# Substitutions in a minibinder against ClpS

The target is the Clp protease protein ClpS from Bacteroidota.

Target sequence: MTHYFSNILRDQESPKINPKELEQIDVLEEKEHQIILYNDDVNTFEHVIDCLVKICEHNYLQAEQCAYIVHHSGKCSVKTGSLDELVPKCNALLEEGLSAEVV

Starting binder sequence: SMREAMKEFRKMSDKEKEEQMEKYKKEMEKLLKELRAQGKKAAGKARILEKLLKKIKEIIASPGNLVRKLARVYNLLSIGRRVYLSN

Here is the predicted structure of the unmutated complex.
Amino acid sequence: MTHYFSNILRDQESPKINPKELEQIDVLEEKEHQIILYNDDVNTFEHVIDCLVKICEHNYLQAEQCAYIVHHSGKCSVKTGSLDELVPKCNALLEEGLSAEVV
Amino acid sequence: SMREAMKEFRKMSDKEKEEQMEKYKKEMEKLLKELRAQGKKAAGKARILEKLLKKIKEIIASPGNLVRKLARVYNLLSIGRRVYLSN
Repeated sequence: MTHYFSNILRDQESPKINPKELEQIDVLEEKEHQIILYNDDVNTFEHVIDCLVKICEHNYLQAEQCAYIVHHSGKCSVKTGSLDELVPKCNALLEEGLSAEVV
Repeated sequence: SMREAMKEFRKMSDKEKEEQMEKYKKEMEKLLKELRAQGKKAAGKARILEKLLKKIKEIIASPGNLVRKLARVYNLLSIGRRVYLSN
């Protein structure tokens, strides 16, 4: 969801706009989220690394380090950002068979 | 967590996976109906859930691996639940 509601409402000083509702929408959309990638027994290191490079925009070294963390620690935060940015990226990771979620 | 959900999804039969996706879709529909009943104050949340539900329906109708489809639907529902419950 974009900020266009917030911009439109902020330009209005009319009392008929509920500031609490506007503030709640802004906080939700601007709140930083993250994608957590979990270890699983199904995907190879190579596949995980390739997905992180192409979907989360890691360079190879970053992706390799994240894959190691996932393997040894069970999970890794692989991307941070807005909900609008992360939902499509998380969906793409799931399409590739990885265990990921937006938190 | 998605890790535990994926383990359970892989144990399901194809019929069970399809039924579960339908249940997740119906839950999102229920949440959206409840937001719409709250009127204008919940319009922003309702709009977000409308987009998520549209994507859920597209995933259910699409071809592809059922475990991956179910995980994608579950992730979208999880996001919808958090939006619904947000302050």

Every structure and binding outcome described here is a computational prediction, not a measurement.

Round 1. For binder substitutions R72→A/N87→L, predicted affinity is compromised. In helix 4, R72 hydrogen-bonds to target N91, lies against L94 and forms a salt bridge with E95, whereas alanine only grazes N91 and L94. Loop position 87 makes no lasting contact in either form. Vacating the site at 72 may explain the decline, although neither substitution is tested alone.

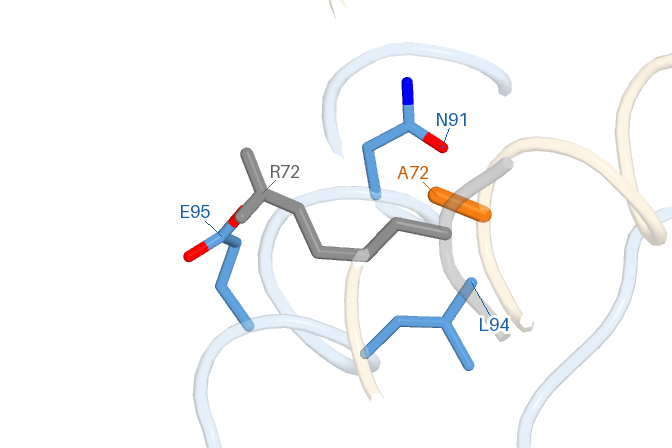
R72→A beside target N91, L94 and E95, with the old side chain gray, the new one orange and target residues blue. Each close-up shows one of several predicted models, with close polar atoms joined by dashes; the text counts only contacts that most of the models share.

Round 2. R72→H/I79→M/N87→Y appears strongly detrimental to predicted binding. The variant cannot be placed reliably, so its contacts are unknown. Histidine may fit R72's site poorly, and flexible methionine may not reproduce the packing of binder I79 against target L83, V87 and V102. The starting design remains the parent.

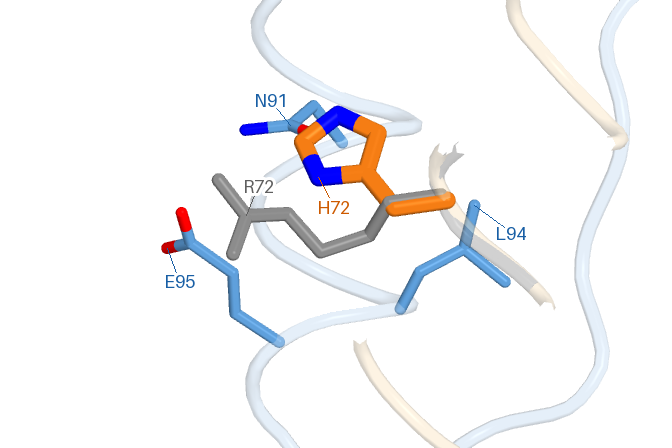
R72→H overlaid on the parent's pose, near target N91, L94 and E95.

Round 3. I48→V/K51→M/A71→N receives a very unfavorable computed assessment. In the parent, I48 and K51 of helix 3 rest on target L28 and M1, respectively, while A71 of helix 4 brushes L94. Shortening a hydrophobic contact or adding a polar group beside leucine could be costly, but no dependable complex emerges to distinguish these possibilities.

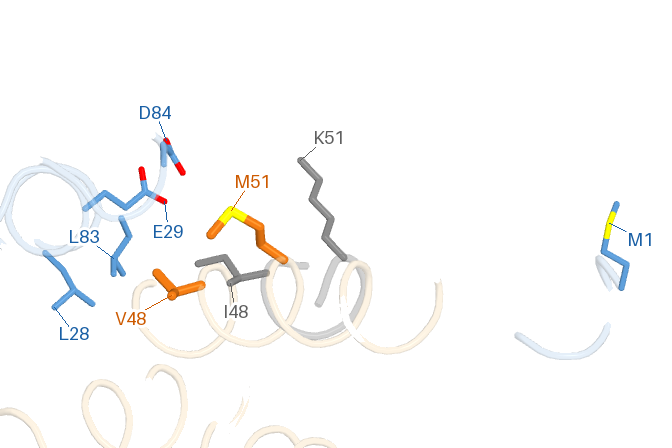
K51→M and I48→V with target M1, L28, E29, L83 and D84.

Round 4. With M6→K/V83→I, predicted affinity improves. In helix 1, M6 simply lies against target S99. Lysine keeps that contact, adds a salt bridge to D40, and hydrogen-bonds to S99 and the backbone of G97 and L98. Binder position 83 trades a marginal contact with target L28 for one with target L83, and R72 loses its hold on N91. The oxygen-rich site suits lysine's amino group, a plausible though unisolated source of the gain. This variant becomes the parent.

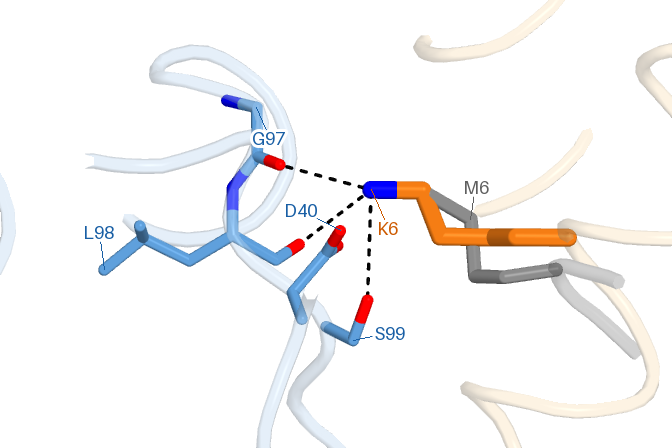
M6→K with target D40, G97, L98 and S99.

Round 5. R47→K/N75→R looks highly detrimental to modelled binding, and no reliable docking results. In the parent, R47 of helix 3 contacts target I17, while N75 of helix 4 lies on L94 and hydrogen-bonds to the V102 backbone. Lysine preserves the charge at 47, but arginine may be too long for the bond made by N75's compact amide.

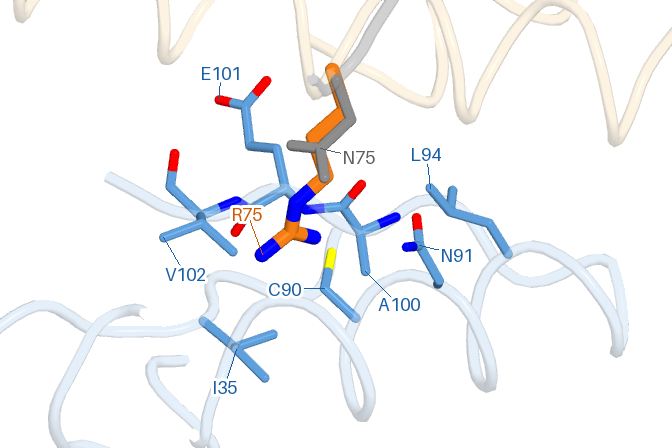
N75→R overlaid on the parent's pose, near target L94, E101 and V102.

Round 6. For R3→L/A71→R/R82→F, the prediction is sharply unfavorable. Binder R3 lies against target Y38, hydrogen-bonds to the N39 backbone and pairs with D41. Binder R82 bonds to the V102 backbone and rests on V103. Neither hydrophobic replacement can donate those hydrogen bonds, and arginine at 71 adds bulk near target L94. With the binding mode unresolved, any of these could contribute.

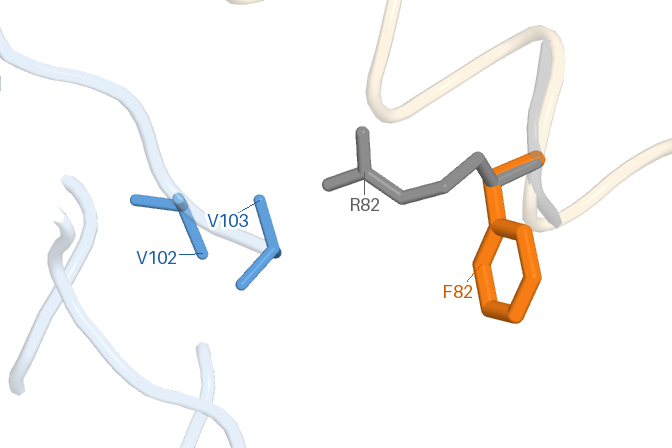
R82→F overlaid on the parent's pose, beside target V102 and V103.

Round 7. Expected affinity for R10→H/K45→L/R68→Y is severely compromised, and the complex is poorly defined. Binder R10 only skims target D40 and V42, and K45 skims L28. In helix 4, R68 does more, contacting target E95 and G97 and hydrogen-bonding to the E95 backbone. A rigid tyrosine may miss that bond, although all three substitutions also remove positive charge facing an acidic target.

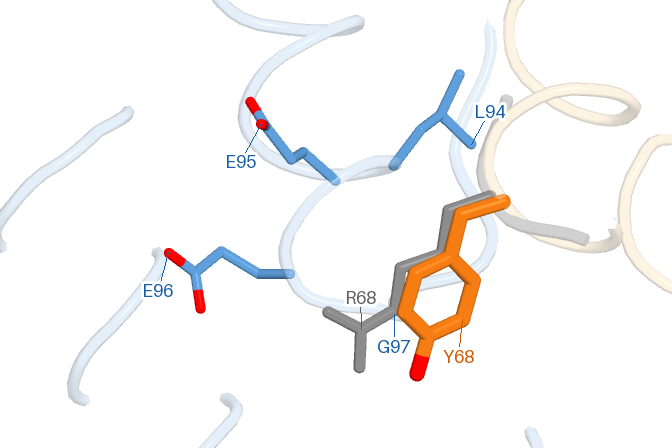
R68→Y with target L94, E95, E96 and G97.

Round 8. L76→M appears inconsequential for predicted binding. Leucine in helix 4 makes glancing contact with target V87 and N91. Methionine settles more firmly on V87, and binder R82 gains a hydrogen bond to target H33. These additions bring no clear benefit, and the parent keeps leucine.

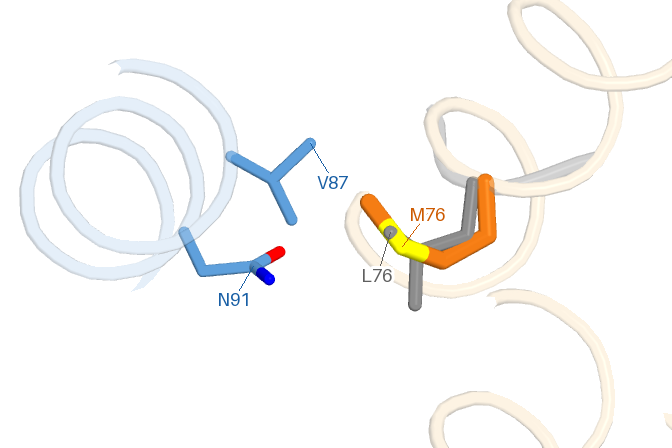
L76→M beside target V87 and N91.

Round 9. The computed verdict on K41→A/G44→K/A71→Q is strongly unfavorable, with no trustworthy placement. Binder loop residue K41 has no stable contact, while G44 of helix 3 and A71 sit just within reach of target I25 and L94, respectively. Small residues may permit a close approach that longer ones obstruct. All three enlargements of A71 accompany large losses, but always alongside other substitutions.

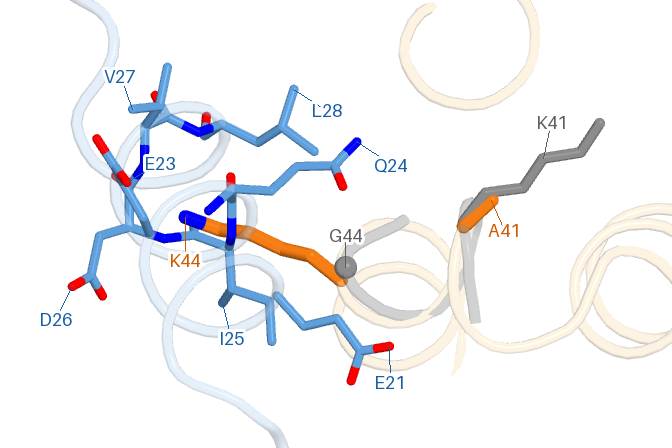
G44→K and K41→A overlaid on the parent's pose, near target E21, Q24, I25 and L28.

Round 10. With S1→G/M2→Q/R47→H, predicted affinity falls steeply and the binder's position becomes uncertain. In the parent, S1 touches target Y38 and R47 touches I17. M2, in helix 1, nestles among target Y38, L94, S99, A100 and E101, with a backbone hydrogen bond to E101. Glutamine has similar length but brings a polar amide into this partly hydrophobic site, one possible cause of the loss.

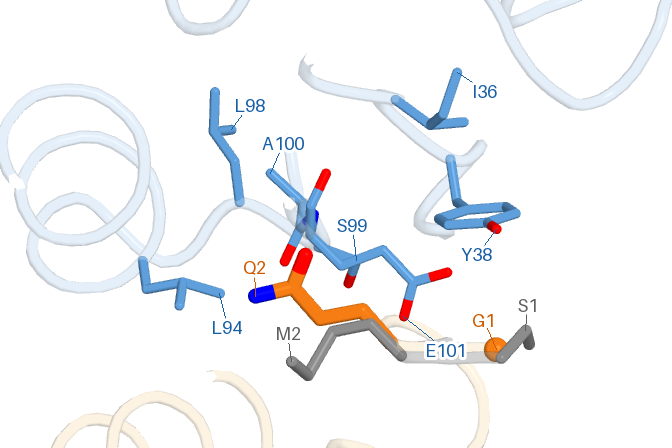
M2→Q and S1→G overlaid on the parent's pose, with target Y38, L94, S99, A100 and E101.

Round 11. M2→V/R72→S/L76→I appears very damaging to modelled binding. Valine retains the backbone bond to target E101 and contacts S99 and A100, but no longer reaches Y38 or L94. Serine gives up R72's contacts with E95 and only grazes N91 and L94. Position 76 remains marginal, and binder K6 stops packing against target S99. Shortening two side chains probably leaves target L94 poorly covered.

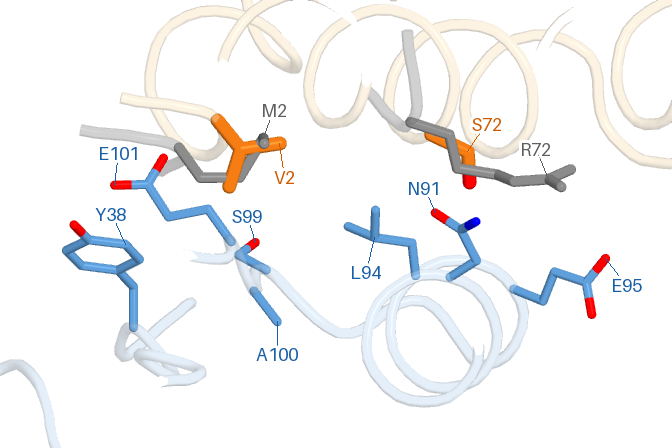
M2→V and R72→S with target Y38, N91, L94, E95, S99, A100 and E101.

Round 12. R72→Q is evaluated as highly favorable for predicted binding. The parent's arginine contacts target L94 and forms a salt bridge with E95. Glutamine keeps L94, hydrogen-bonds to E95, and engages N91 through both packing and a backbone hydrogen bond. This single substitution shows that the charge is dispensable in the model. A medium-length amide seems to span the site better than arginine, and better than the alanine, serine or histidine tried in combination. The variant becomes the parent.

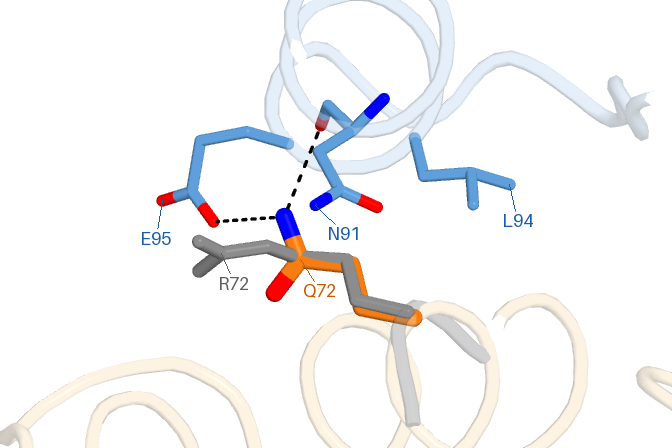
R72→Q with target N91, L94 and E95.

Round 13. Computed affinity for K45→E/R82→S is reduced. Position 45 exchanges a faint contact with target L28 for packing on Y4, while serine loses R82's contacts with target V102 and V103. Elsewhere, binder K6 and R10 lose salt bridges to target D40, and binder N75 leaves L94. Losing the attachment at 82 may loosen the wider interface, though the charge reversal at 45 could also contribute.

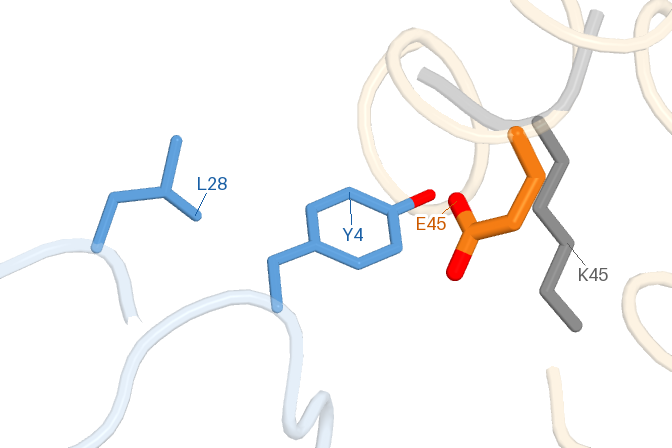
K45→E with target Y4 and L28.

Round 14. K6→P/K41→M/R68→E appears severely detrimental to predicted binding, leaving no credible complex. Proline cannot make K6's bonds to target D40 and G97 through S99, and may distort helix 1. Glutamate cannot donate R68's hydrogen bond and may repel target E95. Binder K41 has only a slight contact with target Q24 to lose.

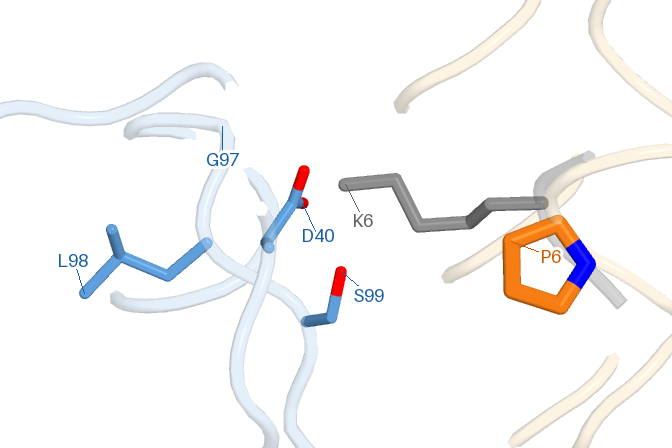
K6→P overlaid on the parent's pose, with target D40, G97, L98 and S99.

Round 15. For R47→K alone, the computed call is neutral. Arginine rests on target I17 and I25, whereas lysine finds no steady partner. Salt bridges from binder R3 and R10 to target D41 and D40 also lapse, suggesting that these contacts matter little. The result points toward N75→R as the liability in round 5, although the parent then differed. R47 is retained.

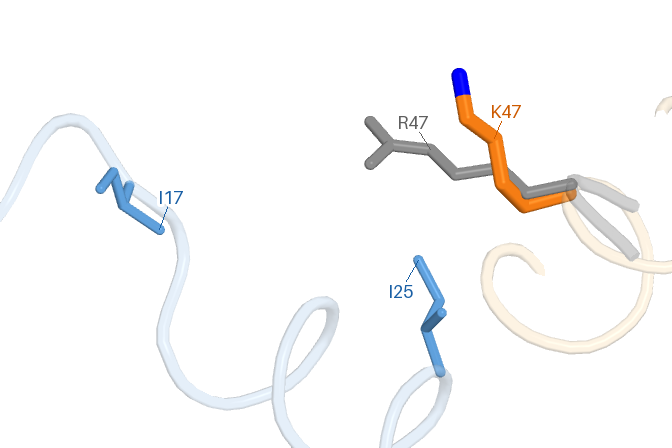
R47→K with target I17 and I25.

Round 16. With K51→A/S62→K/R68→K, expected affinity is improved. In this parent, K51 forms salt bridges with target E29 and D84; alanine instead lies against F5 and L9. Loop residue 62 goes from no stable contact to brushing target E95, and K68 preserves the E95 backbone bond while losing G97. Binder K40 and A43 gain backbone hydrogen bonds to target Q24, and A43 meets E21, while the R3 salt bridge and an I48 contact with target E29 disappear. Alanine may let helix 3 settle better, but its contribution is not isolated. All three substitutions carry forward.

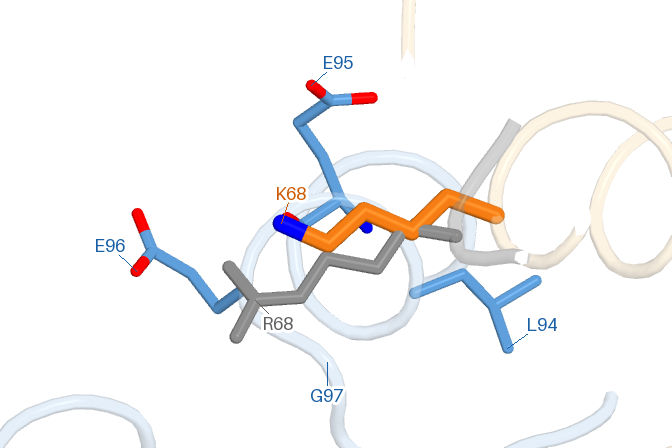
R68→K with target L94, E95, E96 and G97.

Round 17. M2→Y/R10→L/N75→D looks strongly detrimental to predicted binding, and no pose is well supported. Tyrosine may crowd M2's site between target Y38 and L94, and leucine removes R10's salt bridge to target D40. Aspartate cannot donate N75's hydrogen bond to the target V102 backbone and places negative charge beside E101. Their separate effects remain unknown.

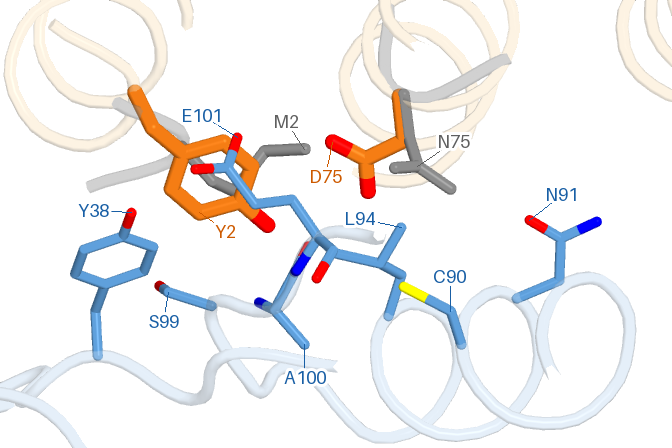
M2→Y and N75→D overlaid on the parent's pose, with target Y38, L94, A100 and E101.

The best design is that of round 16, carrying M6→K/K51→A/S62→K/R68→K/R72→Q/V83→I. It has a confidently modelled interface and is predicted to bind far better than the starting design.

Final binder sequence: SMREAKKEFRKMSDKEKEEQMEKYKKEMEKLLKELRAQGKKAAGKARILEALLKKIKEIIAKPGNLVKKLAQVYNLLSIGRRIYLSN

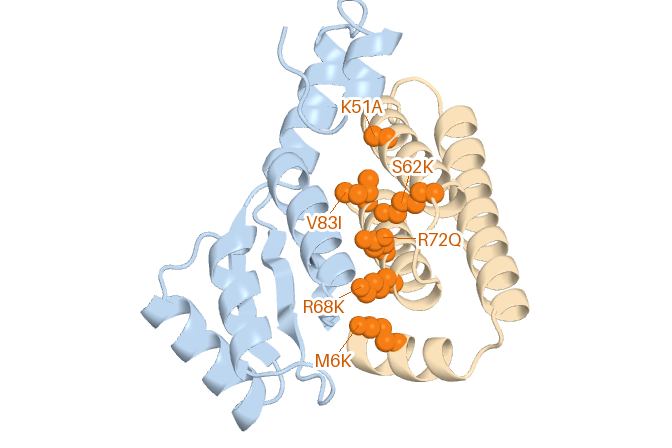
The final complex, with the target pale blue, the binder pale orange and side chains that differ from the start as orange spheres.

The predictions favor a binder that surrounds target L94 and satisfies nearby backbone groups. In helix 1, they favor methionine at 2 against target Y38 and L94, and lysine at 6 between target D40 and G97 through S99. In helix 4, the clearest preference is glutamine at 72, spanning target N91, L94 and E95. It is supported by a basic residue at 68 for the E95 backbone, N75 and R82 for the V102 backbone, and hydrophobic I79 against target L83 and V102. Helix 3 presents small residues at 44 and 51, near target Q24 and F5, respectively, and I48 against target L28.

The predictions tolerate lysine at binder position 47 and methionine at 76. They argue against replacing M2, putting proline at 6, enlarging G44 or A71, placing very short residues at 72, or removing the hydrogen-bond donors at 68, 75 and 82. These cautions are provisional because they come from combined substitutions.